Interviewer: How does the starting nanobody sit on its target, a DUF4019 domain-containing protein from Paenibacillaceae?

Target: MRKSYLKEIVYTLLCGSVIIMSGCTATSTNGNVNNDQPMQRQSKISVEEAETLKELADVWANALKTRDGKPRYEMMSEQAKEKFKQEQIGRSGEDWNFIIGDSSPWVVDYEINMEGMTATITYLTETSEPAKYSMQETVTFIKEQDTFVVDTYQTIF

Starting binder: QVQLQESGGGLVQPGGSLRLSCAASGFTFSDRAMRWYRQAPGEEREFVAFISRDGGRTNYADSVKGRFTISRDNGKNTLYLQMNSLKPEDTAVYFCVALRFFYPDSWGQGTQVTVSS

In silico complex, binder last:
């Protein structure tokens, strides 16, 4: 059974005492020193991290093309896994499985646009009919320890 | 335009059987996976059964496993639900649903099933 979740919340609020630290230093006024750190570095992910996120987004997108949700599930946060489980239960019952995208149209290709830790995926689909369907997903990653996981996902038709 | 028409509902005693049909038109039926949902008064719609495009894979809600059988005849553009060993808790409006990808896209009007002694 989970430990008292409510106690942790109350303790955090009650421990919100103001701690005032006096920084008394002799100040040199040689010019306009401000804290203009390069915002790009603080808000940017590394090149290696960006490449990793793109690879994960590719795994995510390809899972729909192969109609197998297991690669998606394995990269989800625990909260996203629970959402996925409930969605599949609502689609196929309590003996849920990882099958996704098992009806017309079919994904034949996709394009991924990365913006920071968010992927926007546009799917190219086909059907046996002349009708065309658009499908796009937005997938947001978060960092957990030394790994990236999908925290939210949304489909747009 | 997509049309789905359910039929075969009615009043039946507990332990009885009914067979629901859903006639489909306006789309390529064999390209679509299908589901049955049901809705009892004052409740949300709930999943009943799923069938893949070729009928090779099916799934059921736990509450109906072993009693209900989903099937399809792609030559007749018709979806079926064979309901055996009916219980009062099976009383609901039953809807057939055509999927786009794995989302409900098109719904029938529903057919009433009432199980009462």
């Amino acid at each position: 059974m989970r430990k008292s979740y409510l106690k942790e919340i109350v303790y955090t609020l009650l421990c919100g005492s103001v701690i005032i630290m006096s920084g008394c230093t002799a100040t040199s006024t040689n010019g306009n020193v401000n804290n203009d750190q390069p915002m790009q570095r603080q808000s940017k992910i590394s090149v290696e991290e960006a490449e990793t996120l793109k690879e994960l987004a590719d795994v995510w997108a390809n899972a729909l093309k192969t109609r197998d949700g297991k690669p998606r599930y394995e990269m989800m946060s625990e909260q996203a896994k629970e959402k996925f489980k409930q969605e599949q239960i609502g689609r196929s019952g309590e003996d849920w499985n990882f099958i996704i995208g098992d009806s017309s149209p079919w994904v034949v290709d996709y394009e991924i646009n990365m913006e920071g830790m968010t992927a926007t995926i546009t799917y190219l689909t086909e059907t046996s009919e002349p009708a065309k369907y658009s499908m796009q997903e937005t997938v947001t990653f978060i960092k957990e320890q030394d790994t990236f996981v999908v925290d939210t996902y949304q489909t747009i038709f | 335009q997509v049309q789905l028409q359910e039929s075969g509902g009615g009043l039946v005693q507990p332990g009885g059987s009914l067979r629901l049909s859903c006639a489909a038109s306006g789309f390529t039926f064999s390209d679509r996976a299908m589901r049955w949902y049901r809705q009892a008064p004052g409740e949300e719609r709930e999943f009943v059964a799923f069938i893949s495009r070729d009928g090779g894979r099916t799934n059921y809600a736990d509450s109906v496993k072993g009693r209900f059988t989903i099937s399809r005849d792609n030559g007749k553009n018709t979806l079926y639900l064979q309901m055996n060993s009916l219980k009062p808790e099976d009383t609901a409006v039953y809807f057939c649903v055509a999927l786009r990808f794995f989302y409900p896209d098109s719904w029938g009007q529903g057919t009433q099933v009432t199980v009462s002694s």

Designer: Its three CDR loops gather around target residues 99 to 106, while its framework meets the target loop around G90 to D95. Numbering runs sequentially along each chain. These structures, and every binding outcome drawn from them, are computed rather than measured.

Interviewer: Binder R32 hydrogen-bonds to target Y133, and binder F50 rests against target D102. With R32S/F50L, would binding get stronger?

Designer: No, it is predicted to weaken greatly. No reliable pose emerges, so contacts cannot explain why.

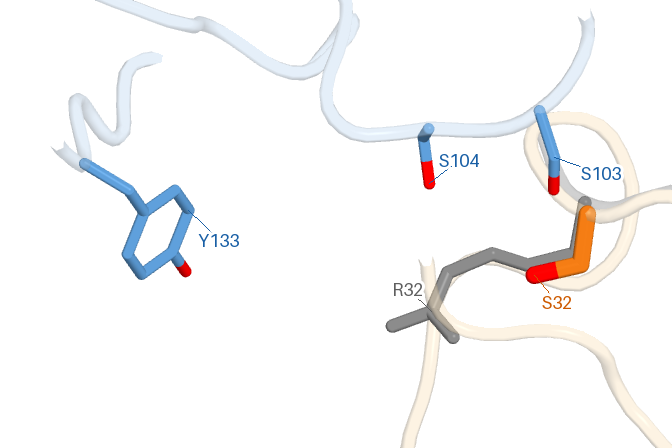
R32S, with the old side chain gray, the new one orange, and target S103, S104 and Y133 blue. In every panel, a dashed line is a polar contact in that particular model; some don't hold up in repeat predictions, and the text doesn't count them.

Interviewer: Binder A33 touches target D102 and S103; binder Y103 hydrogen-bonds to target T155 and touches F157. Which way does A33V/Y103F shift affinity?

Designer: Sharply downward, by prediction. The candidate's placement is too uncertain to blame either edit.

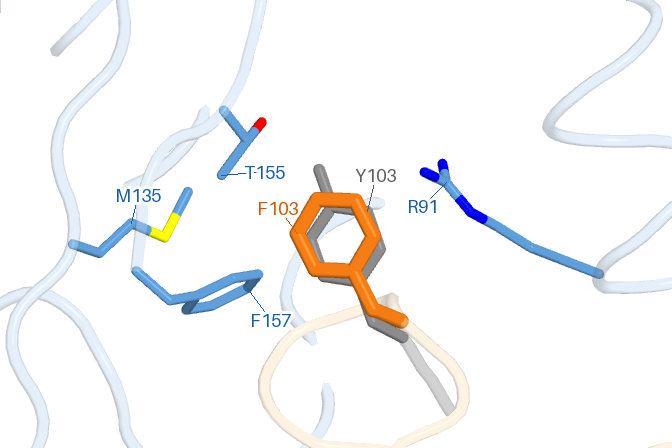
Y103F beside target M135, T155 and F157.

Interviewer: Binder D31 hydrogen-bonds to target S104 and S128; binder F102 lies against target L64, R91, I100 and G101. Does D31G/F102L raise binding?

Designer: It doesn't; predicted binding falls steeply. Both side chains shrink, but there is no dependable pose to interpret.

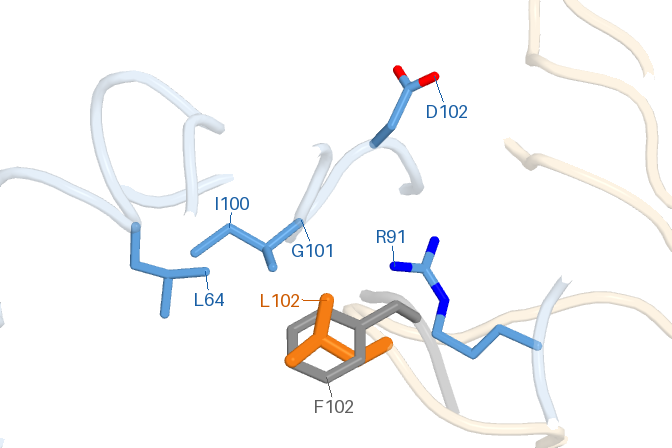
F102L among target L64, R91, I100 and G101.

Interviewer: Binder T28 hydrogen-bonds to target E129, as binder Y103 does to target T155. Could T28S/Y103M give a tighter hold?

Designer: No, the modelled hold is much looser. Binder S28 keeps its backbone bond and M103 still touches target F157, but both side-chain hydrogen bonds disappear, which may contribute.

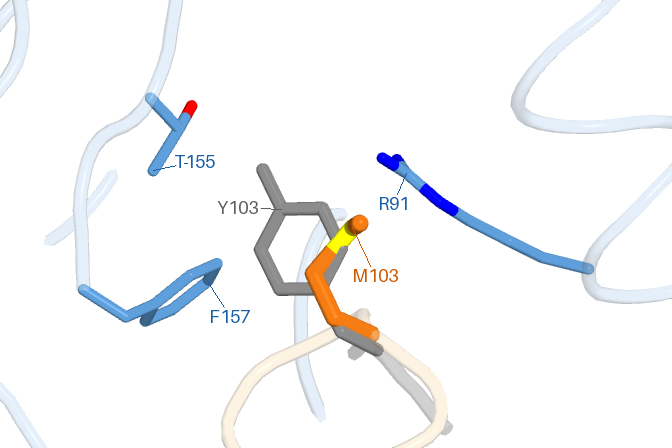
Y103M beside target R91, T155 and F157.

Interviewer: Binder F101 bonds to the target backbone from D102 to S104 and nestles among target P105, V107, T125, M135 and F157. Would T28I/F101N, which also alters the target E129 contact, strengthen binding?

Designer: No, it is expected to weaken greatly. No pose is trustworthy, though polar asparagine plausibly suits that largely hydrophobic patch poorly.

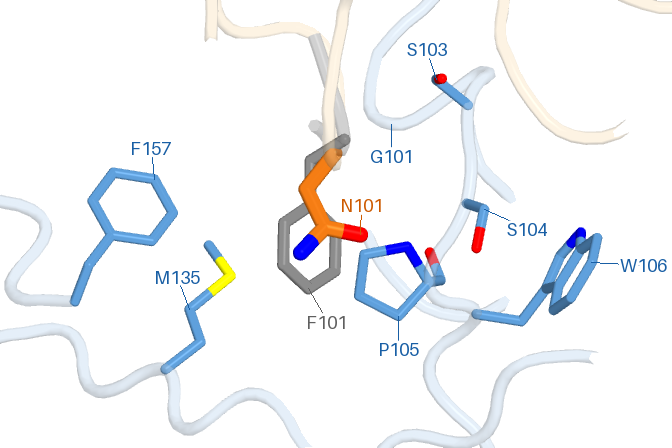
F101N laid onto the earlier pose, near target P105, M135 and F157.

Interviewer: Binder R57 forms a salt bridge with target D102, and binder D31 bonds to target S104 and S128. Where does D31K/R57Q move affinity?

Designer: Far downward, in the prediction. Reversing one charge and removing another might disrupt those pairings, but no credible pose confirms it.

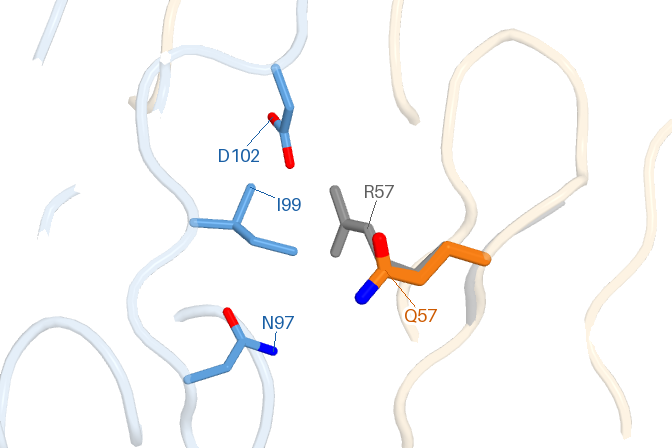
R57Q laid onto the earlier pose, near target N97, I99 and D102.

Interviewer: Binder R32 and Y103 hydrogen-bond to target Y133 and T155, respectively. Does R32K/Y103F raise binding over the start?

Designer: It does in the model, and becomes the running best. Binder K32 bonds to target S104's backbone and side chain, while binder F103 retains packing against target T155 and F157. The ring may matter more than the hydroxyl, although neither edit is isolated.

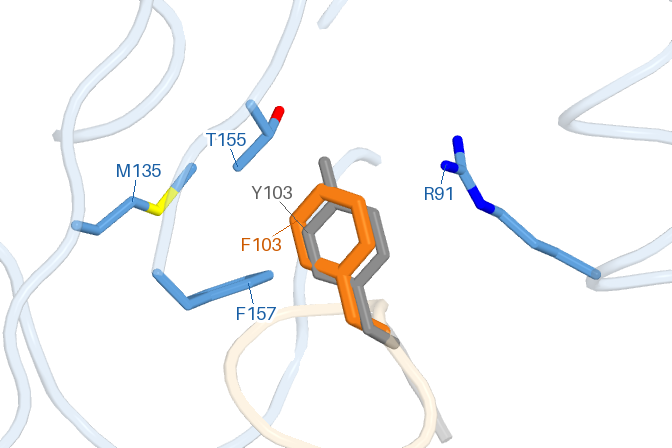
Y103F with target R91, M135, T155 and F157.

Interviewer: Binder R100 leans on target Y133 and F157. Could R100H tighten the hold?

Designer: No, the predicted hold is looser. Histidine touches target P105 instead, perhaps lacking the reach for those aromatic rings.

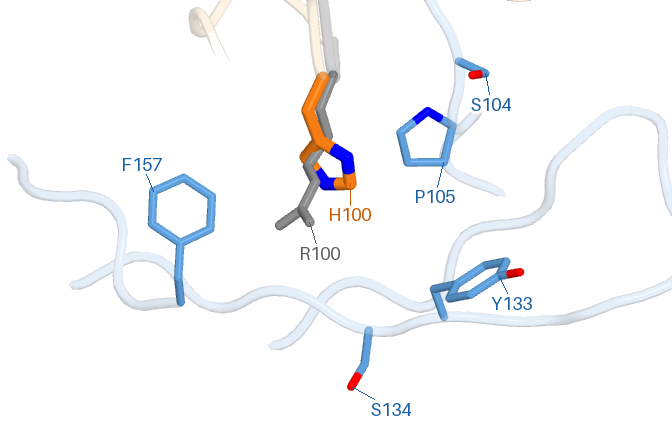
R100H near target P105, Y133 and F157.

Interviewer: Binder K32 bonds to target S104. If the binder carried K32T, would binding strengthen?

Designer: No, computed binding weakens greatly. Threonine only grazes target S103, the pose shifts, and framework contacts with target G90 and E94 vanish. It seems too short to replace lysine's bonds.

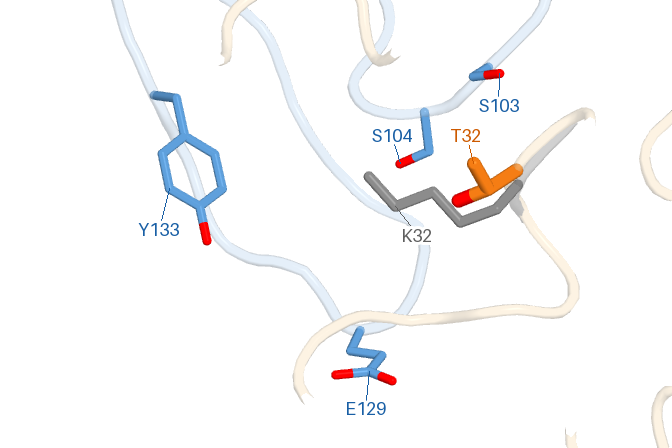
K32T near target S103, S104 and Y133.

Interviewer: Binder A33 presses against target D102, and its backbone bonds to target S103. Which way does A33G shift affinity?

Designer: Upward, by prediction, so it joins the running best. The backbone bond survives, and binder R53 gains one to target D102. Removing the methyl group may let the loops settle closer.

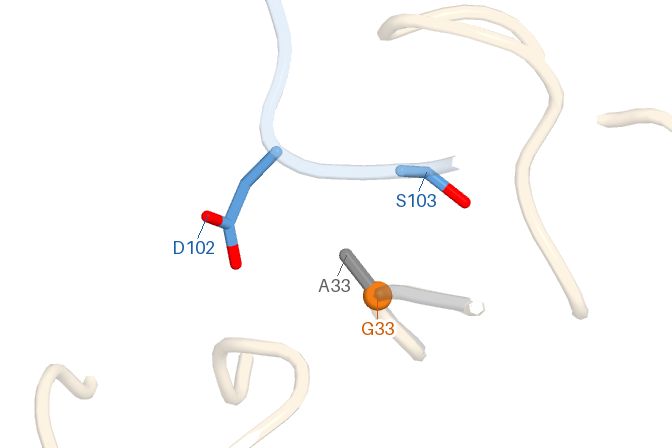
A33G beside target D102 and S103.

Interviewer: Binder K32 now bonds to target S104 and Y133, while binder N59 touches target S92. Does K32Q/N59Q raise binding?

Designer: It doesn't; modelled binding drops sharply. Binder Q32 bonds to target S103 and S104, and binder Q59 to target S92, D95 and N97. However, the pose shifts and binder R53 loses its new bond. Such losses may outweigh the added hydrogen bonds.

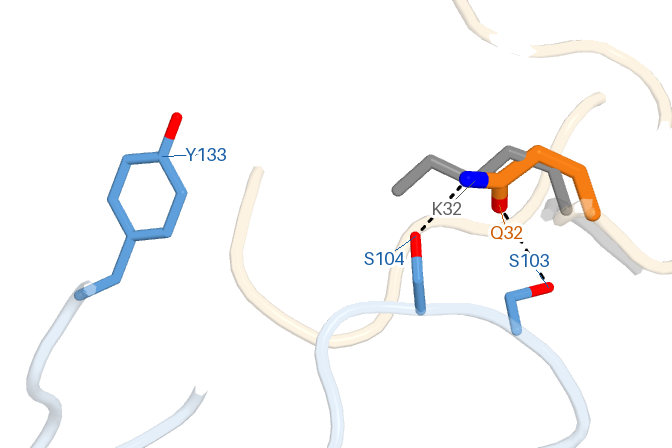
K32Q near target S103, S104 and Y133.

Interviewer: Binder F102 covers target R91, I100 and G101. Could F102P give a tighter hold?

Designer: No, a far looser one is predicted. Proline meets target L64 and M135 in a shifted pose, while binder T28 and D31 lose hydrogen bonds to target E129 and S128. Its rigid ring probably reshapes CDR3 at CDR1's expense.

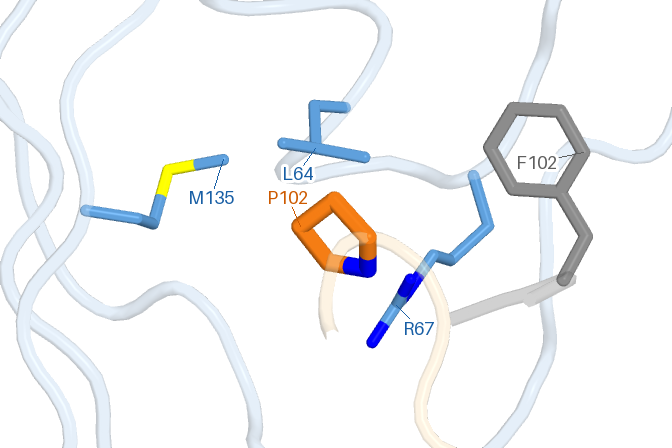
F102P near target L64, R67 and M135, with the old binder laid onto the new pose.

Interviewer: Binder L99 makes a backbone bond to target S103, and binder F102 still covers target R91, I100 and G101. Would L99E/F102P strengthen binding?

Designer: Yes, predicted binding strengthens, making this the running best. The pose shifts, with proline again meeting target L64 and M135. Binder E99 forms a salt bridge with target R91 and hydrogen-bonds to target S103 and D102's backbone. Since proline alone fares badly, glutamate makes the difference, probably by anchoring the rearranged loop. Its effect without proline is unknown.

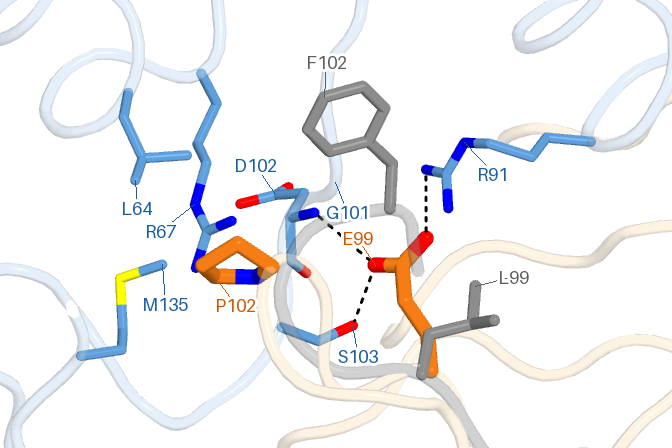
L99E/F102P near target L64, R91, S103 and M135, with the old binder laid onto the new pose.

Interviewer: Binder T28 bonds to target S128 and E129; binder P102 touches target L64 and M135. Where does T28S/P102G move affinity?

Designer: Downward, in the model. Serine keeps only the backbone bond, glycine makes little contact, and binder E99 loses its salt bridge. A floppier CDR3 could be responsible, but so could the lost threonine bonds.

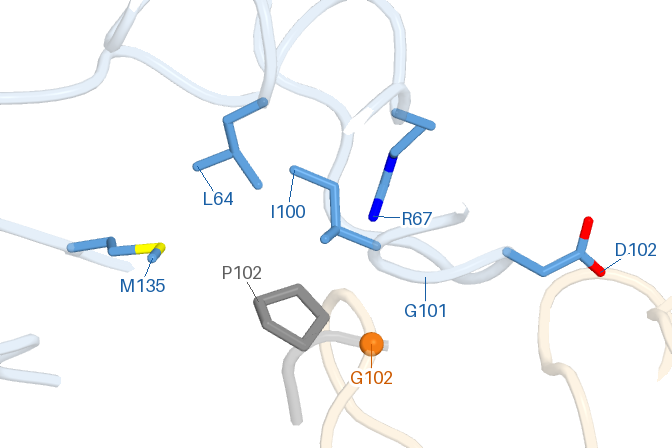
P102G near target L64, R67 and M135.

Interviewer: Binder G33's backbone bonds to target S103, and binder R57 rests on target I99. Does G33D/R57H raise binding?

Designer: It doesn't; predicted binding falls. Aspartate keeps the backbone bond but sits near negatively charged target D102, while histidine finds no lasting contact. Repulsion and lost packing may both contribute.

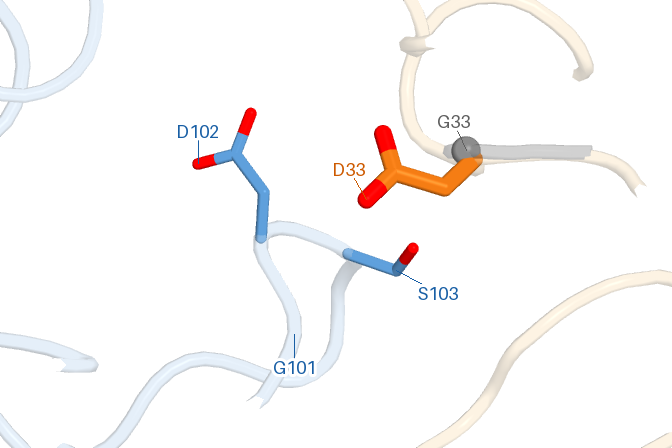
G33D beside target G101, D102 and S103.

Interviewer: Which candidate comes out best overall?

Designer: The one carrying R32K/A33G/L99E/F102P/Y103F. Its interface is confidently modelled, and its predicted binding is far better than the start's.

Final binder: QVQLQESGGGLVQPGGSLRLSCAASGFTFSDKGMRWYRQAPGEEREFVAFISRDGGRTNYADSVKGRFTISRDNGKNTLYLQMNSLKPEDTAVYFCVAERFPFPDSWGQGTQVTVSS

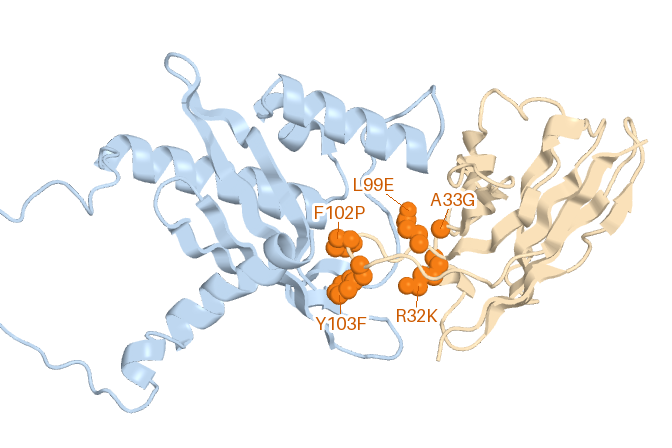
The final complex, with the target pale blue, the binder pale orange and the changed side chains as orange spheres.

Interviewer: What does this target want from a binder?

Designer: The predictions favor polar partners for its loops: binder T28 and D31 near target S128, lysine at binder position 32 reaching target S104, and binder R53 pairing with target D102. Glycine at binder position 33 seems to leave room there, while binder Y37 and F47 hold the loop around target G90.

In CDR3, they favor E99 together with P102, combining a salt bridge to target R91 with hydrophobic contact on target L64 and M135. In that pose, binder F101 covers target L64, R91 and I100, and binder F103 occupies the patch around target P105, Y133, M135 and F157.

They disfavor threonine at binder position 32, histidine at 100, and proline at 102 without E99. More tentatively, because these come from paired edits, they disfavor bulk or negative charge at 33, replacing T28, D31 or R57, and removing the aromatic rings at 101 or 103.